Our target is immunity protein 53 of a polymorphic toxin system from Bacteroidota: MNWTPITFEELKIVISNGEHNMDQNLLDFWNKIKTVPKKWSEAEYGDEGNGFWVVARFKNLVVYYNDIEEGFNISEFKYEGEIQEYGAEQDELNFAIYKLVELKNYLFLS

Our binder is a nanobody of 126 residues, and it starts as: QVQLVESGGGLVQAGGSLRLSCAASGLTLLLMTMAWFRRAPGKEREFVAAIIPVRGSTYYADSVKGRFTISRDHAKNTVSLQMNSLRPEDTAVYYCAATSSWRTNLLTREGVYRYWGQGTRVTVSA

Predicted structure:
């Protein structure tokens, strides 16, 4: 009955599954922005698991795994180590990366 | 902390125009579905308009189509609602709302939106 935080070993499996679902364009971008997974604090729901795992960084945005909702989400950050936006999406990693590719392509034209 | 702050409400005569603005902090509007809802006195909050992430396709309640325009300015991180040809039945408190969902089939449901402003009052006199 008790929820427990995702372990780093479990997270690696979730990431691998997401990578397998990426086409080459997404994989190339993911490989440029991915980081060594590290827990960042999140004020609203993050305390139960000592934060959420951040797995990528693009500009002032981070991709993190919400292990309560079982999905990847995106947040701005002002200070490294602090997630500002709680997201409850249940996205697989490839879709979270797709969102960032869409954003990147839009901003390139401006 | 994520914050949405509406402005631009006021008193206007029927047939007039008003522009509402919603300033966001702590989130990137281009990654969010942004919406306006309104609550008239004695009524439940109802959907007015939405703009989806990145591409910015827009959606409107039937009652405001052709009169209201939702737009966003990503450089200023603001969303606006241009309201033209206002009618007394447009009188309401207008709320800005945001969700990280990219799904378009639930845009009109207030329960989908995680972040809300405090609202700005619009009164349209006969």

Let's look at the site, numbering each chain sequentially rather than by an antibody scheme. On the target, a helical stretch presents Phe95, Tyr98, Lys99, Glu102, Leu103 and Tyr106. Strands contribute Leu61, Ile74 and Glu76, and loops add Tyr86 and the acidic Glu44, Glu85, Glu89 and Asp91.

Each variant is built on the best design so far, which we'll call the template, and is compared with it. The structures are all models, so every effect on binding is a prediction, not a measurement.

We begin in CDR3 with W102F, which is predicted to bind far worse. The binder's Trp102 rests against the target's Lys99, and with phenylalanine there the nanobody can't be placed reliably. Being aromatic is apparently not enough, and the size or shape of the indole may matter. We keep the starting design.

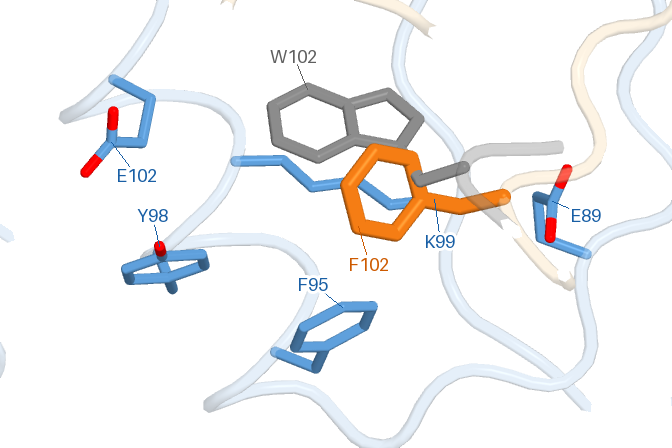
W102F is shown with the old side chain in gray, the new one in orange, and target residues Glu89, Phe95, Tyr98, Lys99 and Glu102 in blue. Each close-up shows one of several predicted models, with close polar atoms joined by dashes; the description keeps to bonds found in a majority of the models.

P53W, in CDR2, ranks higher. The proline has no consistent contact with the target, whereas tryptophan lies against the target's Tyr106 and hydrogen-bonds to it. An indole offers a tyrosine both a flat face and a hydrogen-bond donor, which plausibly explains the gain.

Other contacts shift too. The binder's Leu31, Val54 and Arg55 now reach the target's Ile74, Leu103 and Tyr98, respectively, while its Val2 and Tyr115 lose contacts with the target's Glu85 loop. P53W joins the template.

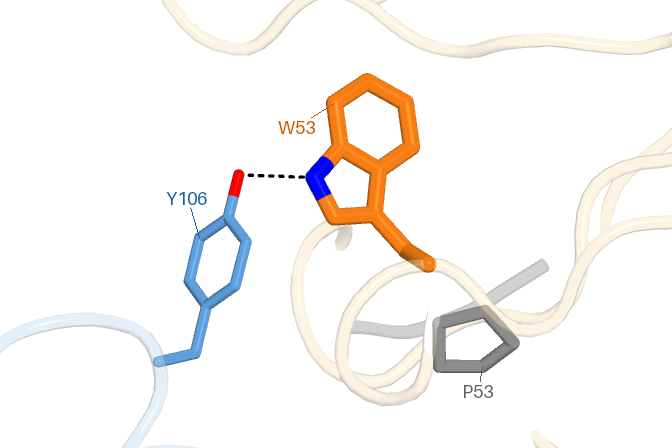
P53W is shown beside the target's Tyr106.

In CDR1, L31I is predicted to bind better. Leucine touches the target's Ile74, Lys99 and Leu103, and isoleucine keeps only Ile74 and Leu103. The binder also loses Thr28's packing against target Glu76 and Arg55's salt bridge to target Glu102. Isoleucine's branching may suit this hydrophobic patch, but the contacts don't explain the improvement. We carry L31I forward.

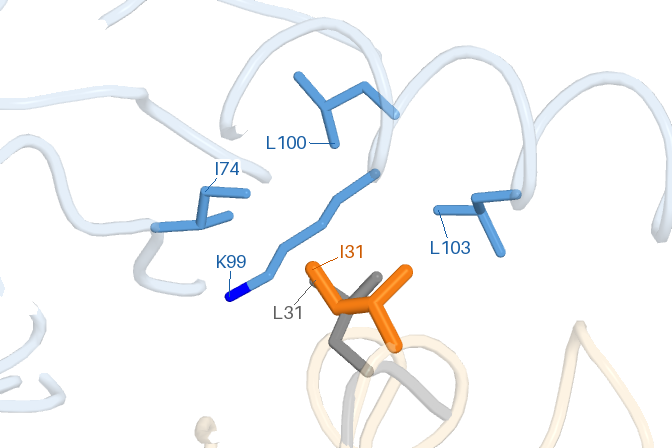
L31I appears among target residues Ile74, Lys99, Leu100 and Leu103.

Now take V54N in CDR2 together with S100P in CDR3, a variant that ranks far lower. In the template, Val54 sits against the target's Glu102, Leu103 and Tyr106, while Ser100 hydrogen-bonds to target Glu89 and, through its backbone, to target Lys99. The variant yields no dependable model of the complex. Asparagine makes a nonpolar contact polar, and proline removes a hydroxyl and constrains the backbone, so either could be responsible. Neither is kept.

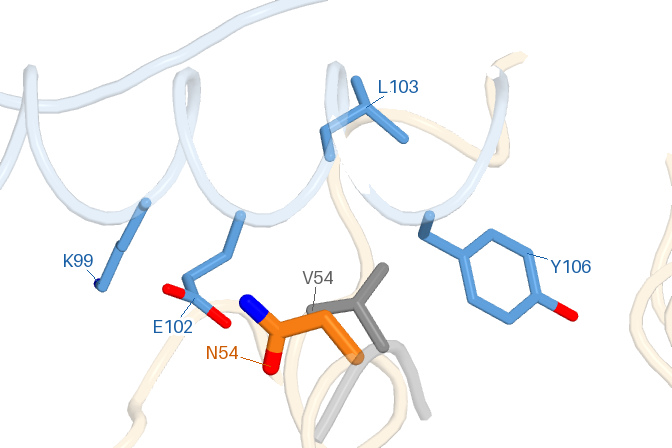
V54N is laid onto the template's pose, with target residues Lys99, Glu102, Leu103 and Tyr106.

Pairing T28I in CDR1 with N105G in CDR3 gives a variant that ranks higher. The binder's Thr28 hydrogen-bonds to the target's Glu85 and the backbone of its Glu76. Isoleucine gives up the bond to Glu85, but has a backbone hydrogen bond to Glu76 and nestles among target residues Leu61, Ile74, Ser75, Glu76 and Glu85. Elsewhere, the binder's Val2 returns to target Glu85, its Leu27 reaches target Leu107, and its Arg55 regains the salt bridge.

Binder position 105 makes no lasting contact before or after. The broader packing is a tempting explanation, but glycine could also alter CDR3's shape, and we can't separate their effects. Both mutations enter the template.

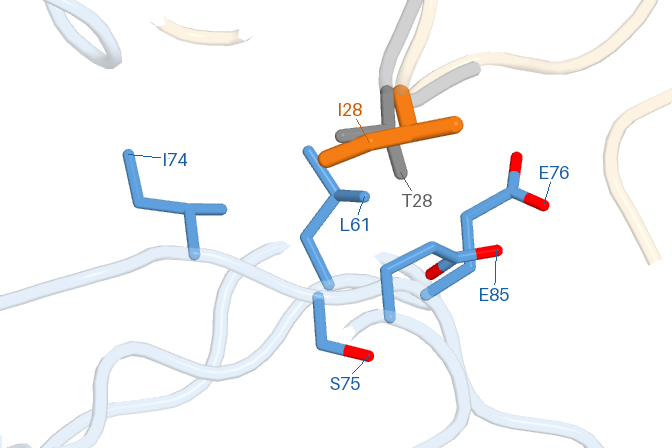
T28I is drawn with target residues Leu61, Ile74, Ser75, Glu76 and Glu85.

With I31W in CDR1, the nanobody is predicted to bind much worse. Its Ile31 fits against the target's Ile74 and Leu103, and the tryptophan variant has no convincing bound arrangement. Since leucine and isoleucine are both accommodated, the likely problem is bulk. Isoleucine stays.

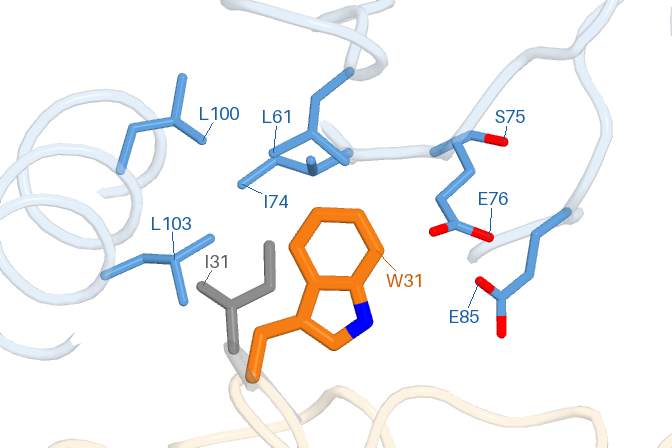
I31W is shown amid target residues including Leu61, Ile74, Leu100 and Leu103.

G26I in CDR1, combined with R114K in CDR3, ranks far lower. The template's Gly26 only grazes target Glu76, while its Arg114 forms a salt bridge with target Glu44, leans on target Tyr86 and hydrogen-bonds to that tyrosine's backbone. The variant's placement is too uncertain to read new contacts, and this pair alone can't tell us which mutation is at fault. The template stands.

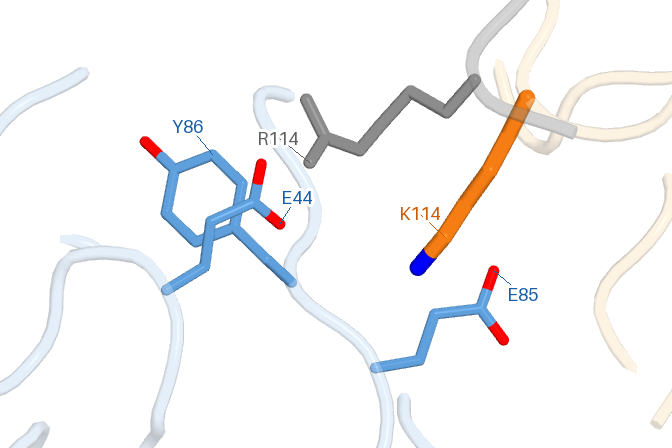
R114K is shown near target residues Glu44, Glu85 and Tyr86.

The variant with I28H in CDR1 and W53I in CDR2 is predicted to bind far worse. It puts a polar ring where isoleucine meets the target's Leu61 and Ile74, and it removes the indole that engages the target's Tyr106. No trustworthy complex emerges. Either change could do the damage, and we drop both.

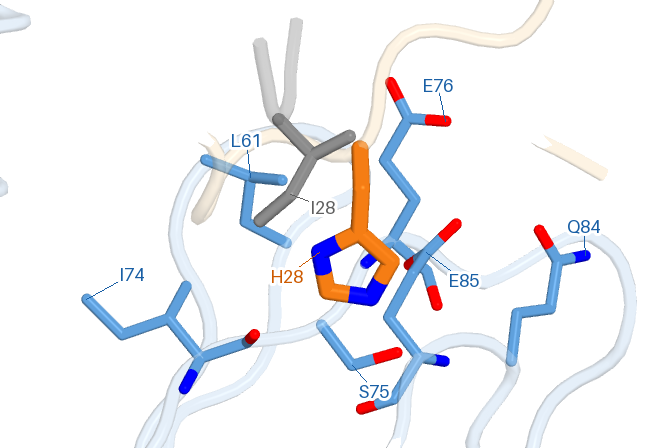
I28H is overlaid on the template's pose, with target residues Leu61, Ile74, Ser75, Glu76, Gln84 and Glu85.

I28L ranks about level with the template. Leucine touches the same target residues as isoleucine and preserves the backbone hydrogen bond to Glu76. The binder's Val2 and Tyr115 gain hydrogen bonds to target Glu85, while its Arg103 loses a salt bridge to target Asp91. This spot seems to accept either aliphatic shape, and we stay with Ile28.

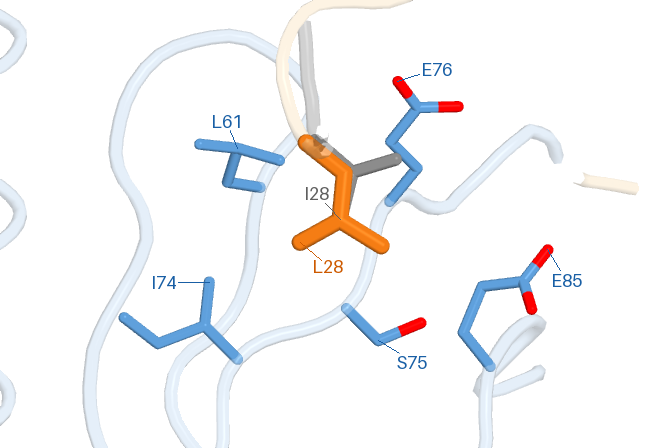
I28L appears with target residues Leu61, Ile74, Ser75, Glu76 and Glu85.

At the end of CDR3, Y115R leaves predicted binding about the same. Tyrosine just brushes the target's Glu85 and Tyr86, whereas arginine lies along Glu85 and forms a salt bridge with it. Meanwhile the binder's Val2 loses that glutamate, and its Arg103 loses target Asp91. These changes may cancel, or the new charge pair may be worth little in competition with water. We keep tyrosine.

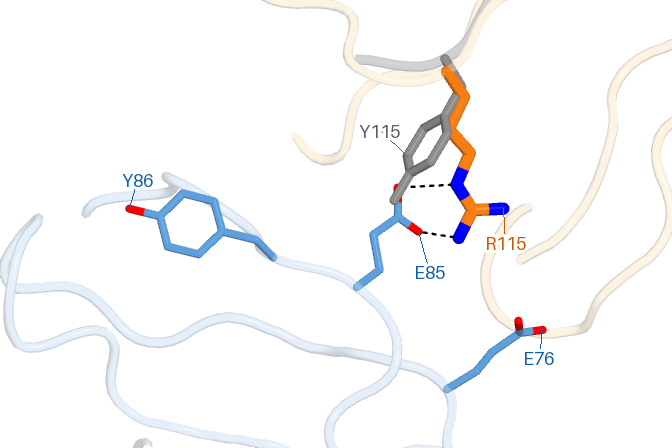
Y115R is drawn beside target residues Glu76, Glu85 and Tyr86.

R114K on its own ranks much like the template. Lysine retains the salt bridge to target Glu44 and the hydrogen bond to target Tyr86's backbone, though the packing on Tyr86 goes, as does binder Val2's contact with target Glu85. Either positive side chain seems to serve. That points to G26I, alone or in combination, as the trouble in the earlier pair. Arg114 remains.

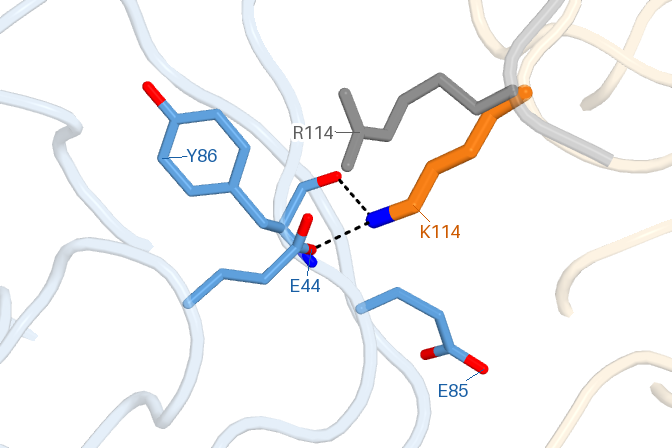
The single mutation R114K is shown with target residues Glu44, Glu85 and Tyr86.

W102R, in CDR3, is predicted to bind much worse. In this template, Trp102 spreads across the target's Phe95, Tyr98, Lys99 and Glu102. Arginine could in principle pair with that glutamate, yet the variant finds no well-defined position on the target. Taken with the phenylalanine result, this suggests that the helix favors a large, flat ring system. Tryptophan stays.

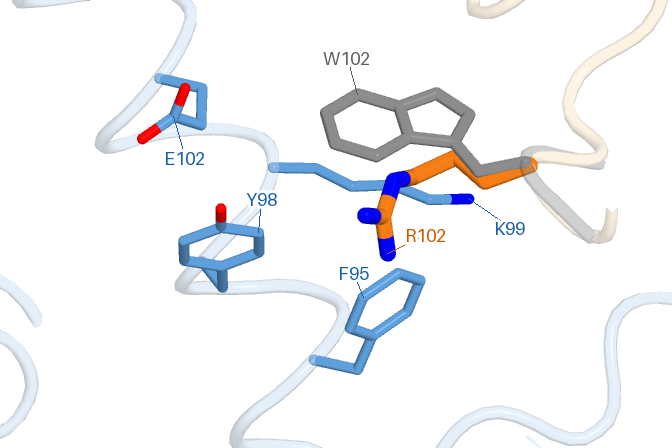
W102R is superimposed on the template's pose, with target residues Phe95, Tyr98, Lys99 and Glu102.

Back in CDR2, V54F ranks far lower. Like valine, phenylalanine touches the target's Glu102, Leu103 and Tyr106, but look at its neighbors. The binder's Trp53 loses both its packing and its hydrogen bond with Tyr106, and its Arg55 loses a hydrogen bond to target Tyr98. New hydrogen bonds from framework residues His74 and Asn77 to Tyr106 don't make up for this. The bigger ring probably displaces the loop, and we keep valine.

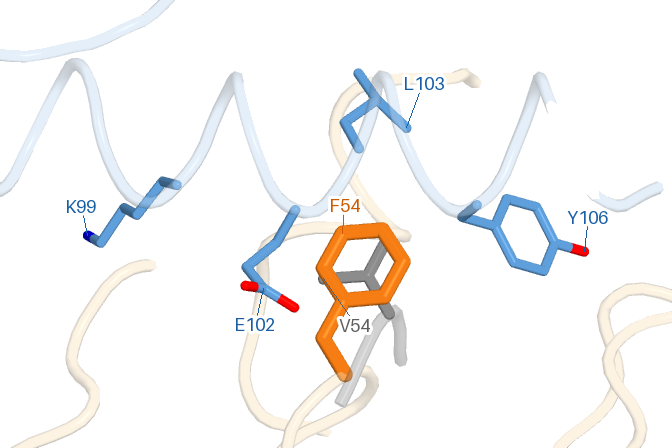
V54F is shown against target residues Lys99, Glu102, Leu103 and Tyr106.

Together, G26I in CDR1 and S101I in CDR3 give a variant predicted to bind far worse. The template's Gly26 skims target Glu76, and its Ser101 makes a backbone hydrogen bond to target Glu89. We have no reliable complex to compare them with. A bulky, branched residue could distort either loop. G26I is again a suspect, but it hasn't been tested alone. Neither mutation goes forward.

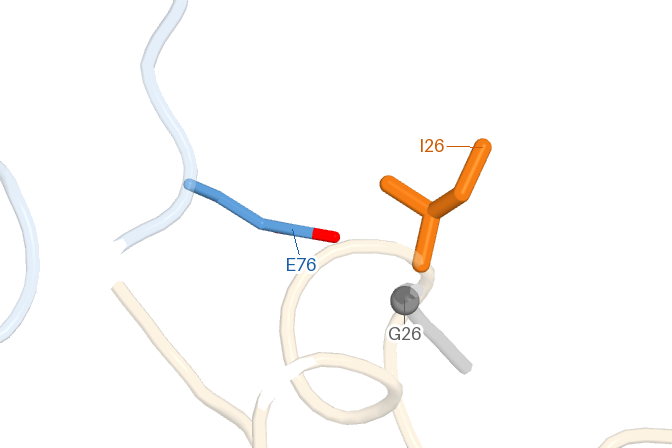
G26I is laid onto the template's pose beside the target's Glu76.

Y115W, in CDR3, makes essentially no difference to the ranking. Tryptophan settles against the target's Glu85, which tyrosine only touches lightly. As with arginine, closer contact brings no predicted benefit, so this position seems permissive. The template is unchanged.

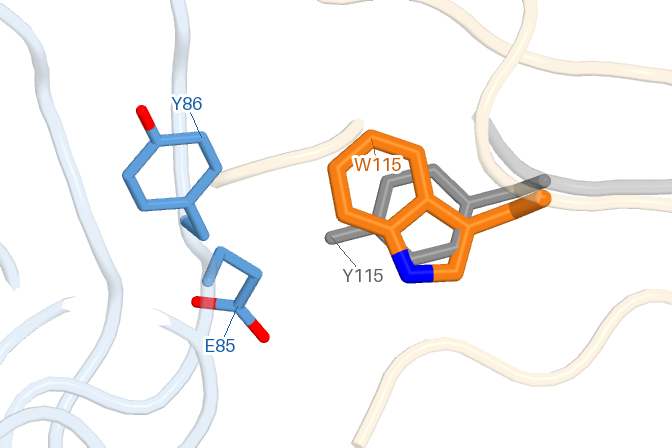
Y115W appears next to target residues Glu85 and Tyr86.

W53I by itself ranks far lower. Isoleucine can't reproduce tryptophan's ring contact or side-chain hydrogen bond with the target's Tyr106, and the nanobody's placement becomes uncertain. This mutation could therefore account for the earlier result with I28H, leaving histidine's effect unknown. Notice that the starting proline also lacks those contacts yet allows a modeled complex, so isoleucine may disturb CDR2 as well. We keep Trp53.

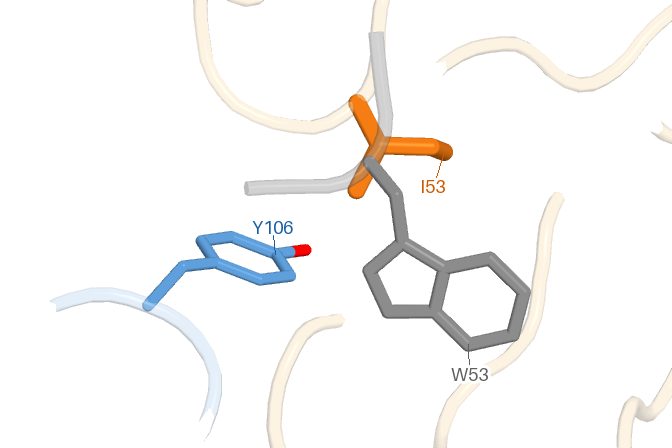
W53I is shown beside the target's Tyr106.

The best design, then, carries T28I, L31I, P53W and N105G. It is predicted to bind far better than the start, and its interface is modeled with confidence. Here is its sequence: QVQLVESGGGLVQAGGSLRLSCAASGLILLIMTMAWFRRAPGKEREFVAAIIWVRGSTYYADSVKGRFTISRDHAKNTVSLQMNSLRPEDTAVYYCAATSSWRTGLLTREGVYRYWGQGTRVTVSA

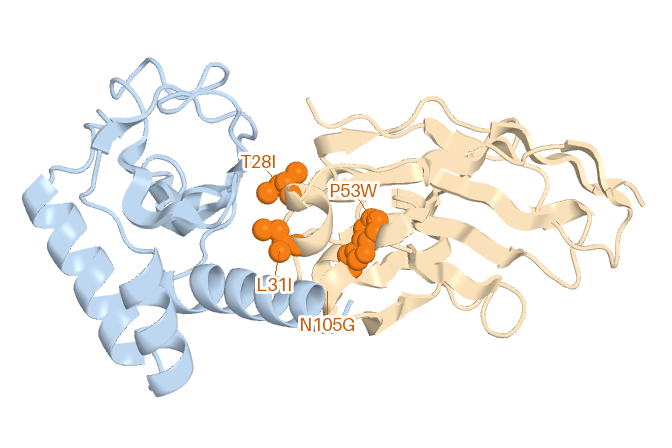
The whole complex shows the target in pale blue and the binder in pale orange, with side chains that differ from the start as orange spheres.

So what does this target want from a binder? Over its hydrophobic patch of Leu61, Ile74 and Leu103, the predictions favor medium-sized aliphatic side chains in CDR1: isoleucine or leucine at 28 and isoleucine at 31, alongside the unmutated Leu27 and Leu30. Along its helix, they favor tryptophan at binder position 53, facing target Tyr106, a compact valine at 54, and tryptophan at 102, over target Phe95 and Tyr98.

Around that core, the modeled binder meets acidic residues with polar ones. Its Arg55, Arg103 and Arg114 pair with the target's Glu102, Asp91 and Glu44, respectively, and its Ser100 and Ser101 hydrogen-bond to target Glu89. Lysine does about as well at 114, while added charge or a larger ring at 115 brings no predicted gain.

The predictions argue against tryptophan at binder position 31, phenylalanine at 54, isoleucine at 53, and phenylalanine or arginine at 102. They also counsel caution with G26I, V54N, S100P and S101I, although that evidence comes only from paired mutations.